Scientist: A methionine in one of the target's loops lies among aromatic side chains of the starting nanobody. The target is an L7Ae family ribosomal protein from Candidatus Dojkabacteria.

Target sequence: MSETKTKENNKHVPMRTCIVMHKKLPKSELLRIVKTEDGKVSVDLKGKLKGRGANIIPEVAVFEQAIKKGMFERALKLGHKFSPAEVESLKEEFLDALEERKFRPKNKPVSIRVDKEDLEKIQS

Starting nanobody: QVQLQESGGGLVQAGGSLRLSCAASGNISNIYFMGWYRQAPGKEREFVAGIFFTYLLYADSVKGRFTISRDNAKNTVYLQMNSLKPEDTAVYYCAAQDFVTGQTYWGQGTQVTVSS

Predicted starting complex, target first:
Amino acid sequence: MSETKTKENNKHVPMRTCIVMHKKLPKSELLRIVKTEDGKVSVDLKGKLKGRGANIIPEVAVFEQAIKKGMFERALKLGHKFSPAEVESLKEEFLDALEERKFRPKNKPVSIRVDKEDLEKIQS
Amino acid sequence: QVQLQESGGGLVQAGGSLRLSCAASGNISNIYFMGWYRQAPGKEREFVAGIFFTYLLYADSVKGRFTISRDNAKNTVYLQMNSLKPEDTAVYYCAAQDFVTGQTYWGQGTQVTVSS
């Protein structure tokens, strides 16, 4: 139905797009993966790492799809494929980040915006 | 291939409640969305409520009255519909989407009729 009730979402809520699912969500609902200045790829738990970033929905299936399809390599402009060791290291960081999120003191839930494009994809 | 089986529709008086169920079977390991759409006579099919990964999504017209939930052991999504209004009268369709193929699967629909 109408998007008129999204006025609450017009408050100062930064939005980012998941590189795997192409869905826009509040930044706080996504996990940021960063290529830092030294070329290493890390999970940016506190939003403090400098570098090119990519955001994903914090689900194991989404992470695994990003690895399988080379989505981090493209989004972060790595110029090379992950080695198996790099995949395992990043996966460990990712899983640790998921565990840490369970203990975050979260204020109030934020409604996820449903775009017309998403609705059309689901319908067809 | 994914198959969706809906149940729980029927006739109810305004202010009443119904619970719809949608059970998914088949190759469901990559289903990331399950939810409900509805279509009233002469209108376009519209989104009602859904589960996108762990996020619960509701159309504005049903927020506070409808609750979506999931039983992962049964691969079943439920739509609890409370405070029903005649405007909620429609055929309700279950939908599921696979994130690997992008394929959308639909149930056959279940009629919900809300009388004054």
């Amino acid at each position: 139905m109408s998007e008129t009730k999204t006025k609450e979402n017009n408050k100062h809520v930064p939005m980012r797009t998941c590189i795997v699912m192409h869905k826009k969500l509040p930044k706080s609902e996504l996990l940021r993966i960063v290529k830092t200045e030294d070329g290493k790829v890390s999970v940016d738990l506190k939003g403090k790492l400098k570098g090119r970033g990519a955001n994903i929905i914090p689900e194991v299936a989404v992470f695994e799809q990003a690895i399988k399809k080379g989505m981090f390599e493209r989004a972060l402009k790595l110029g090379h494929k992950f080695s198996p060791a790099e995949v395992e290291s990043l996966k460990e960081e990712f899983l640790d980040a998921l565990e840490e999120r369970k203990f975050r003191p979260k204020n109030k839930p934020v409604s996820i915006r449903v775009d017309k494009e998403d609705l059309e994809k689901i319908q067809s | 291939q994914v198959q969706l089986q809906e149940s729980g529709g029927g006739l109810v008086q305004a202010g009443g409640s119904l619970r719809l169920s949608c059970a998914a079977s088949g190759n469901i390991s990559n289903i990331y969305f399950m939810g409900w759409y509805r279509q009233a006579p002469g209108k376009e099919r519209e989104f009602v409520a859904g589960i996108f990964f762990t996020y619960l999504l509701y159309a504005d017209s049903v927020k506070g009255r409808f609750t979506i939930s999931r039983d992962n052991a049964k691969n079943t999504v439920y739509l609890q519909m409370n405070s029903l209004k005649p405007e909620d009268t429609a055929v309700y369709y279950c939908a599921a989407q696979d994130f690997v193929t992008g394929q959308t699967y639909w149930g056959q629909g279940t009629q919900v009729t809300v009388s004054s």

What surrounds that methionine?

Colleague: The target's M21 meets binder residues Y32, F53 and F99, numbering each chain sequentially, without an antibody scheme. CDR2 also reaches the target's K23, L25 and E29, while the framework covers its helical L119, I122 and Q123. All these structures and outcomes come from a structural model, so they are plausible predictions that no measurement has verified.

Scientist: What does the first trial, T54V/A59G, do?

Colleague: It is predicted to bind worse. In CDR2, T54 only grazes the target's E59, and A59 has no consistent partner. The variant cannot be placed reliably, and such sparse contacts don't explain the loss.

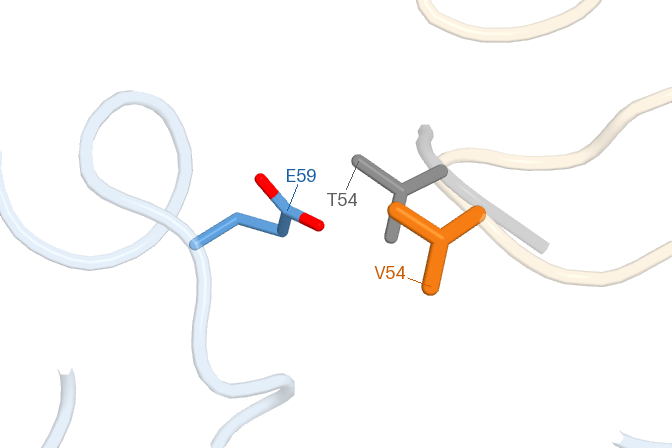
T54V beside the target's E59, with the old side chain gray, the new one orange and target residues blue. These views use one predicted model apiece and draw its polar contacts as dashes; only those that persist from model to model count as bonds in the text.

Scientist: And F99G, in CDR3?

Colleague: That is expected to hurt. F99 lies against the target's M21, A61 and Q65. Glycine leaves the binding geometry uncertain, probably because it removes that nonpolar cover and loosens the loop.

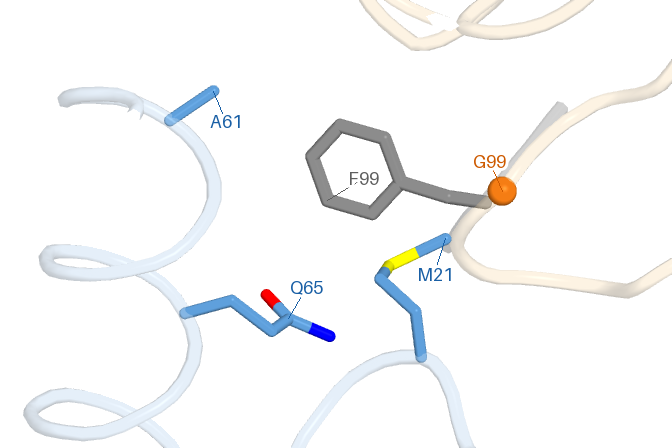
F99G laid onto the earlier pose, with target residues M21, A61 and Q65.

Scientist: How about L57E, in CDR2?

Colleague: It is predicted to be harmless, with no gain either. Leucine touches the target's I112 and V114, but the glutamate variant has no dependable placement, so what replaces those contacts is unclear. The starting sequence remains the working design.

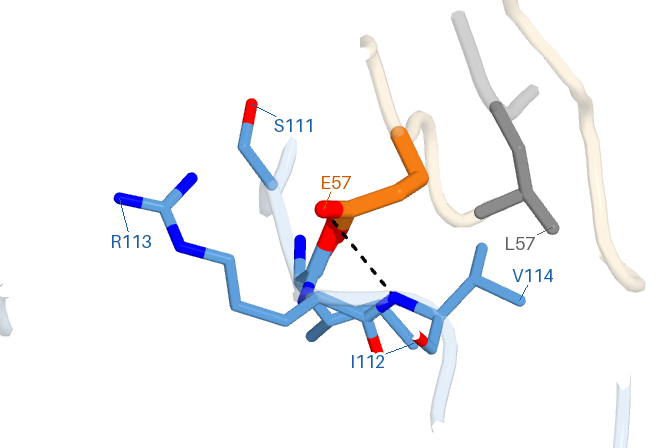
L57E with target residues S111, I112, R113 and V114.

Scientist: What happens with T54S/F99L?

Colleague: The pair is a predicted gain and becomes the working design. S54 has no lasting target contact, while L99 keeps the target's M21 and A61 but lets go of Q65. A smaller hydrophobic side chain may fit there more comfortably, though either mutation could be responsible.

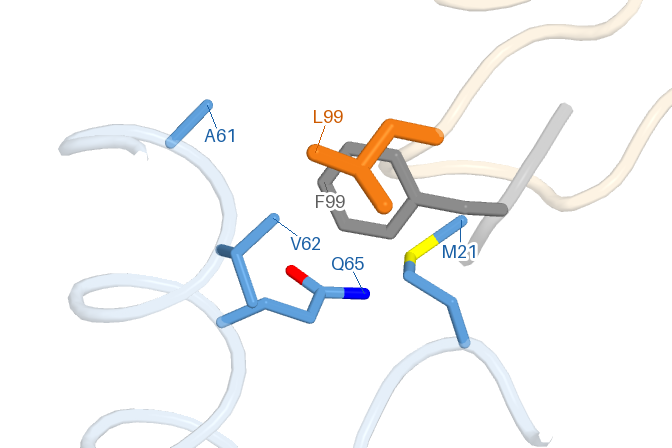
F99L with target residues M21, A61, V62 and Q65.

Scientist: What about Y55L, in CDR2?

Colleague: It is predicted to bind worse. Y55 rests against the target's L25, E29, V110 and I112, and hydrogen bonds to E29. Leucine offers neither a broad ring nor a hydroxyl, which may be why its complex is poorly defined.

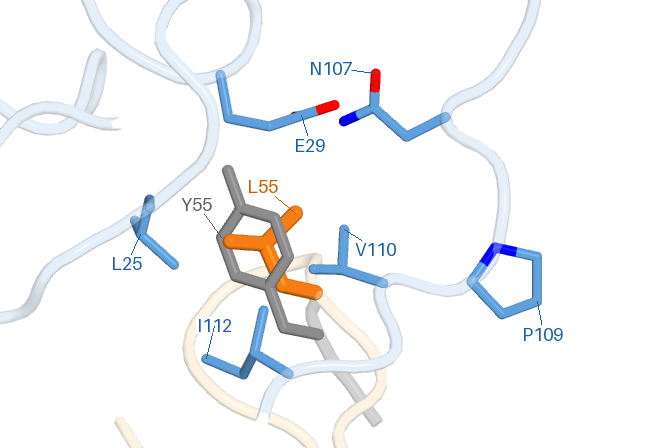
Y55L with target residues L25, E29, V110 and I112.

Scientist: And F53M, in the same loop?

Colleague: A large predicted loss. F53 sits among the target's M21, I57, E59 and V62, and with methionine no clear binding mode emerges. Both side chains are hydrophobic, so the ring's rigid shape probably matters.

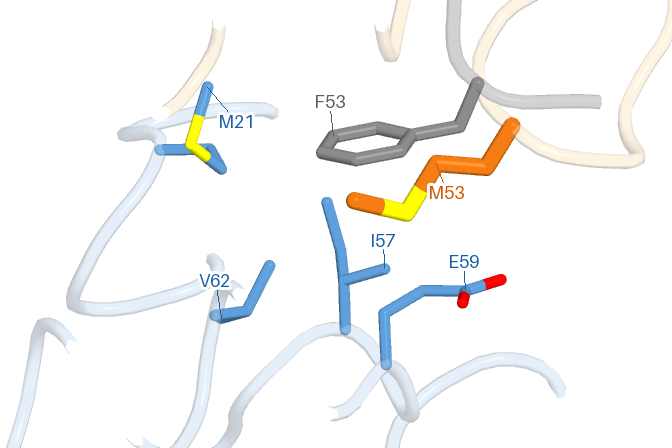
F53M with target residues M21, I57, E59 and V62.

Scientist: How does Q97V/L99V fare, in CDR3?

Colleague: It is expected to hurt badly, and its placement is doubtful. Beforehand, Q97 only brushes the target's I122, while L99 meets M21 and A61. Valine may be too short to replace that leucine, but this trial cannot separate the mutations.

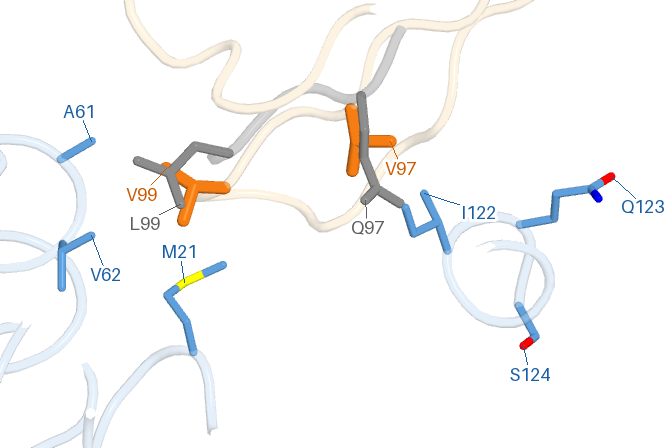
Q97V/L99V with target residues M21, A61, V62 and I122.

Scientist: What does Y55T/L99S do?

Colleague: It is predicted to bind far worse, with no trustworthy arrangement. Small polar side chains replace both the ring against the target's L25 and E29 and the leucine against its M21 and A61. Either patch could be left poorly covered.

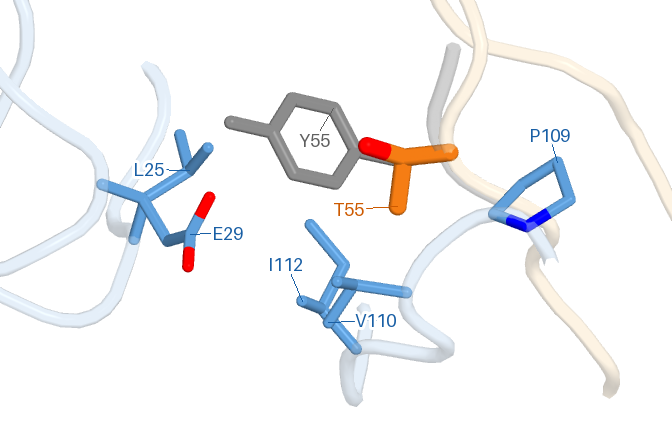
Y55T laid onto the earlier pose, with target residues L25, E29, V110 and I112.

Scientist: What about F33E, in CDR1?

Colleague: It is predicted to bind far better and joins the working design. F33 has no regular partner by this stage, whereas E33 forms a salt bridge with the target's K23. Replacing an idle ring with a complementary charge probably explains the gain.

The neighbors adjust too. Binder Y32 moves from the target's M21 to A61, F52 picks up L25, F53 loses I57, and Y55 gains a hydrogen bond to the backbone of E29.

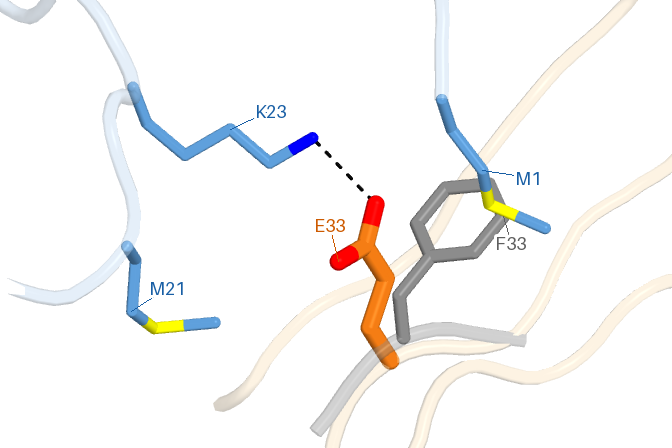
F33E with the target's M21 and K23, the old binder laid onto the new pose.

Scientist: And F53Y/L56E, both in CDR2?

Colleague: That is predicted to be very harmful, and the model cannot settle on a complex. F53 touches the target's M21, E59 and V62, and L56 touches P109. A hydroxyl may crowd the first site, or a charge may suit the proline poorly.

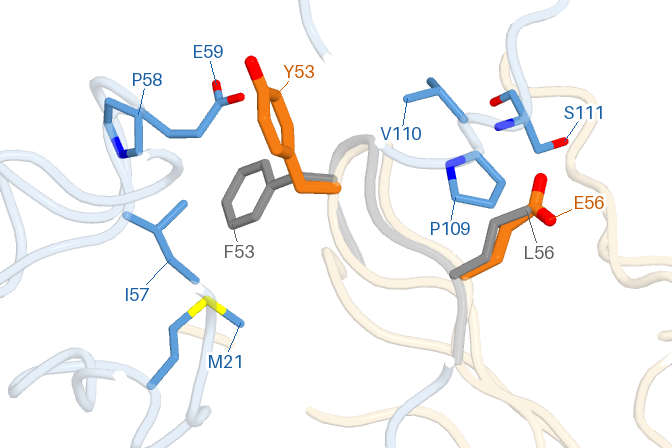
F53Y/L56E laid onto the earlier pose, with target residues M21, E59 and P109.

Scientist: How about Y32L/L99F?

Colleague: It is a predicted loss. The binder repositions, and L32 gives up the tyrosine's contact with the target's A61. L99 touches A61 and hydrogen bonds through its backbone to Q65; F99 lacks that bond but spreads across the target's V20, M21, A61, V62 and Q65. Wider contact need not mean a better fit, although neither mutation can be blamed individually.

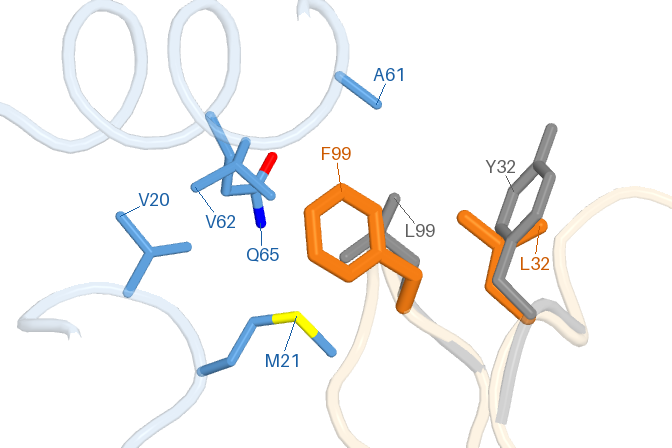
Y32L/L99F with target residues V20, M21, A61, V62 and Q65, the old binder laid onto the new pose.

Scientist: What does L57E/V100A do?

Colleague: It is expected to help, and both mutations enter the working design. L57 has no stable contact at this point, but E57 forms a salt bridge with the target's K23 as the binder resettles. In CDR3, A100 keeps valine's backbone hydrogen bond to the target's Q65, and L99 now leans on Q65 too.

The extra charge pairing is a plausible cause, but it isn't isolated. L57E makes no predicted difference in the starting design, so its value may depend on the surrounding residues.

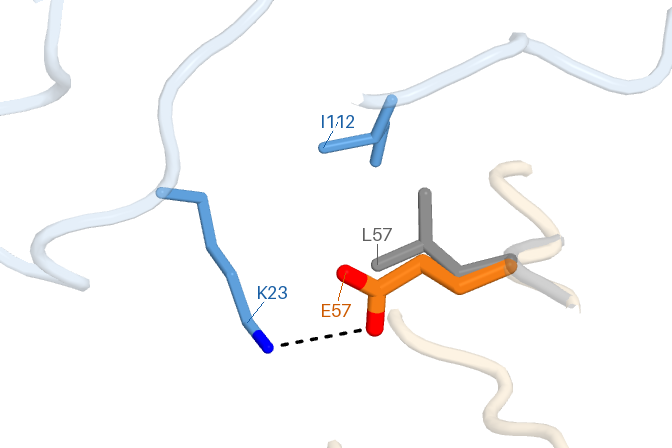
L57E with the target's K23 and I112, the old binder laid onto the new pose.

Scientist: And Y55R/A100V?

Colleague: It is predicted to bind far worse, without a credible placement. Y55 touches the target's L25 and hydrogen bonds to both the side chain and backbone of E29, while A100 bonds through its backbone to Q65. Arginine could in principle pair with E29, but may be a poor substitute for a ring against L25. Valine's share is unresolved here.

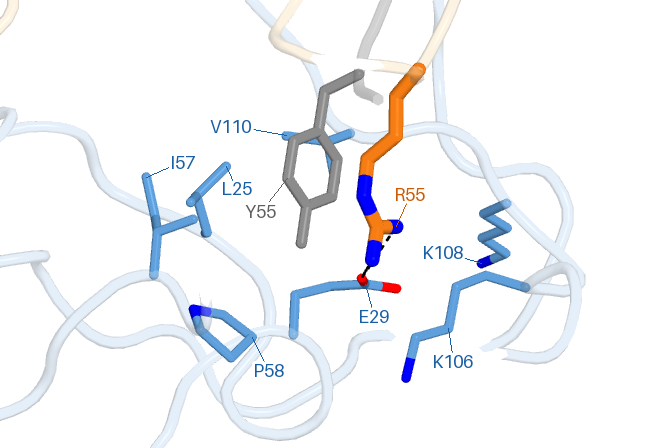
Y55R with target residues L25, E29, K106 and K108.

Scientist: What about Y32F, in CDR1?

Colleague: It is predicted to be harmless. Either ring touches the target's A61, so the hydroxyl appears dispensable. With no gain, the working design keeps Y32.

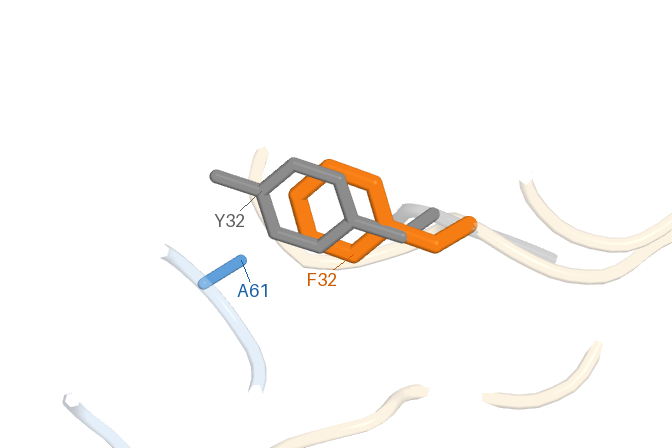
Y32F with the target's A61.

Scientist: How does Y55F/A100V fare?

Colleague: Predicted binding is about unchanged, and the pair is not adopted. F55 loses the hydrogen bonds to the target's E29, yet still touches L25 and E29 and adds I57 and V110. V100 retains the backbone bond to the target's Q65, though L99 loses its packing there.

This suggests the ring matters more than the hydroxyl at binder position 55. Since A100V is tolerated here, arginine is also the likelier cause of the Y55R/A100V loss.

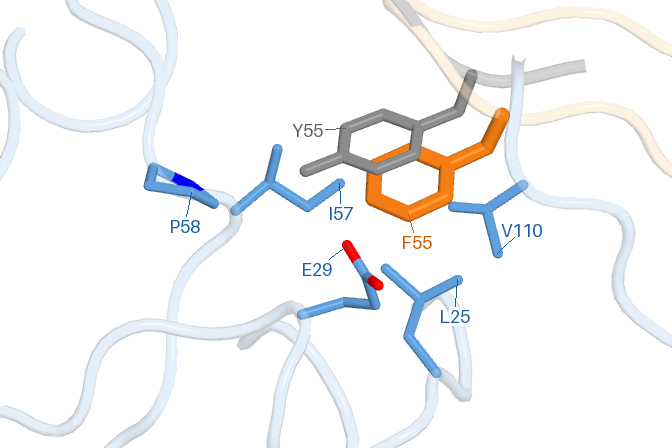
Y55F with target residues L25, E29, I57 and V110.

Scientist: And L99V by itself?

Colleague: It is expected to hurt severely. L99 touches the target's A61 and Q65 and bonds to Q65 through its backbone, but V99 reaches only M21. The binder moves, and A100 loses its Q65 bond as well. E57 gains contact and a salt bridge with the target's R113, without making up the loss. Valine, shorter and branched near the backbone, seems unable to hold CDR3 against that helix.

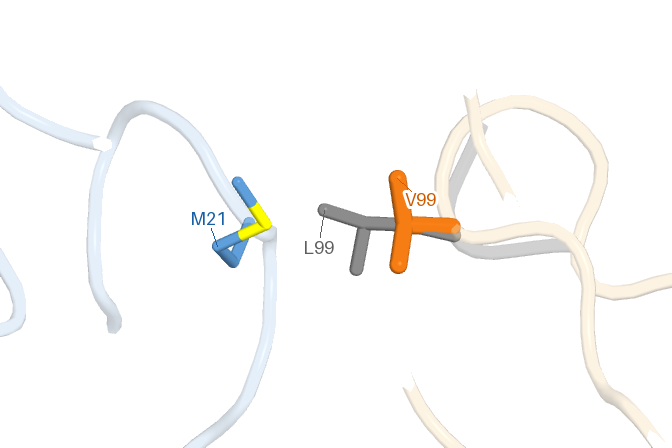
L99V with the target's M21, the old binder laid onto the new pose.

Scientist: What does F52L/L56Y do, in CDR2?

Colleague: It is predicted to bind worse. F52 spans the target's M21, K23, L25 and I57; leucine trades L25 for I112. Binder position 56 stays marginal, skimming the target's V110 instead of I112.

In the altered orientation, binder F53 regains the target's I57, and binder E57 touches S111 and hydrogen bonds to the backbone of I112. But E57 loses its salt bridge with K23, which may outweigh those additions.

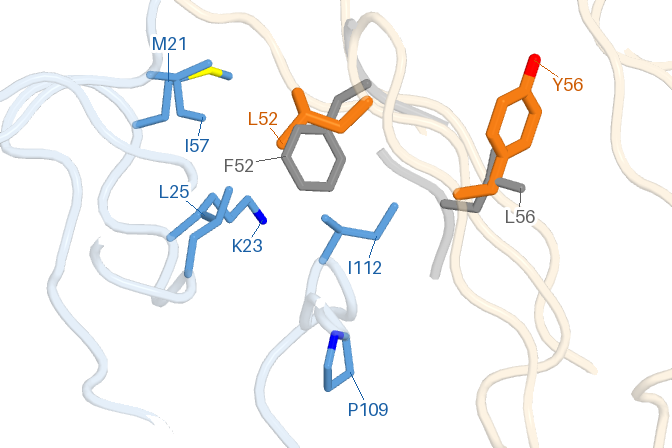
F52L/L56Y with target residues M21, K23, L25, I57 and I112.

Scientist: And F52I?

Colleague: It is predicted to be harmful. Isoleucine keeps the target's M21 and K23 but misses L25 and I57. As the binder shifts, Y55 loses its hydrogen bond to the target's E29 side chain, and E57 its bridge to K23. That bridge disappears with both aliphatic replacements, suggesting the ring helps position the rest of CDR2.

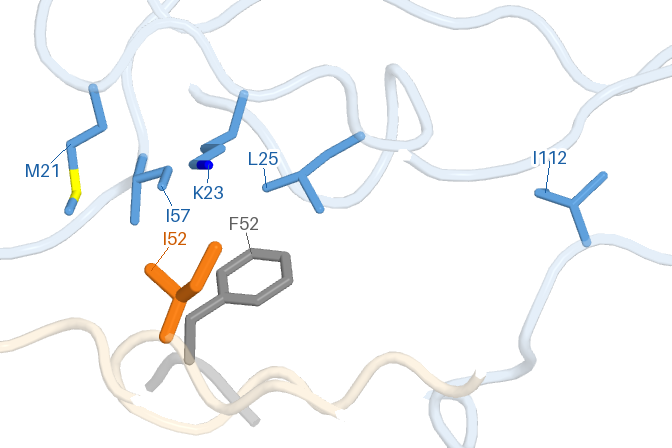
F52I with target residues M21, K23, L25 and I57.

Scientist: Which design comes out best overall?

Colleague: The one carrying F33E/T54S/L57E/F99L/V100A. It is predicted to bind far better than the start, and its interface is modelled with confidence.

Final nanobody: QVQLQESGGGLVQAGGSLRLSCAASGNISNIYEMGWYRQAPGKEREFVAGIFFSYLEYADSVKGRFTISRDNAKNTVYLQMNSLKPEDTAVYYCAAQDLATGQTYWGQGTQVTVSS

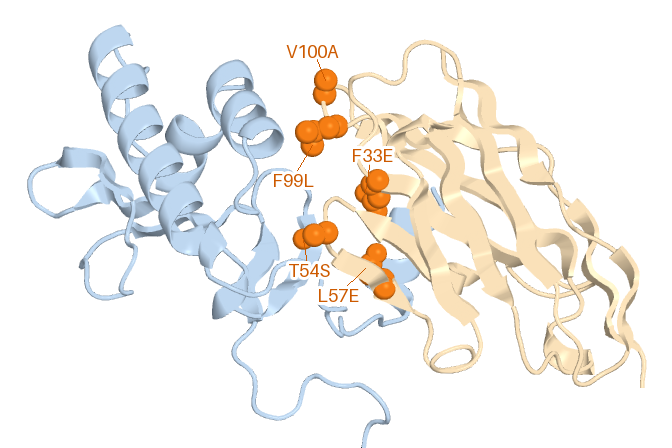
The whole final complex, with the target pale blue, the binder pale orange and side chains that differ from the start as orange spheres.

Scientist: So what does this target want from a binder?

Colleague: The predictions favor negative charge facing the target's K23, most clearly from binder E33, with E57 as a likely second partner. They favor phenylalanines at binder positions 52 and 53 around the target's M21, and an aromatic ring at 55 against its L25 and E29. Tyrosine or phenylalanine appears acceptable at both 55 and 32.

In CDR3 they favor leucine at 99, against the target's A61 and Q65, with the backbones of binder residues 99 and 100 hydrogen bonding to Q65. Framework residues Y37, R45, F47 and W106 engage the target's helix at L119, I122 and Q123, though no trial tests them.

The changes to avoid are nonaromatic replacements at binder positions 52, 53 and 55, and short side chains at 99. Hydrophobic character alone seems insufficient at these positions, where the predictions favor a particular shape and reach.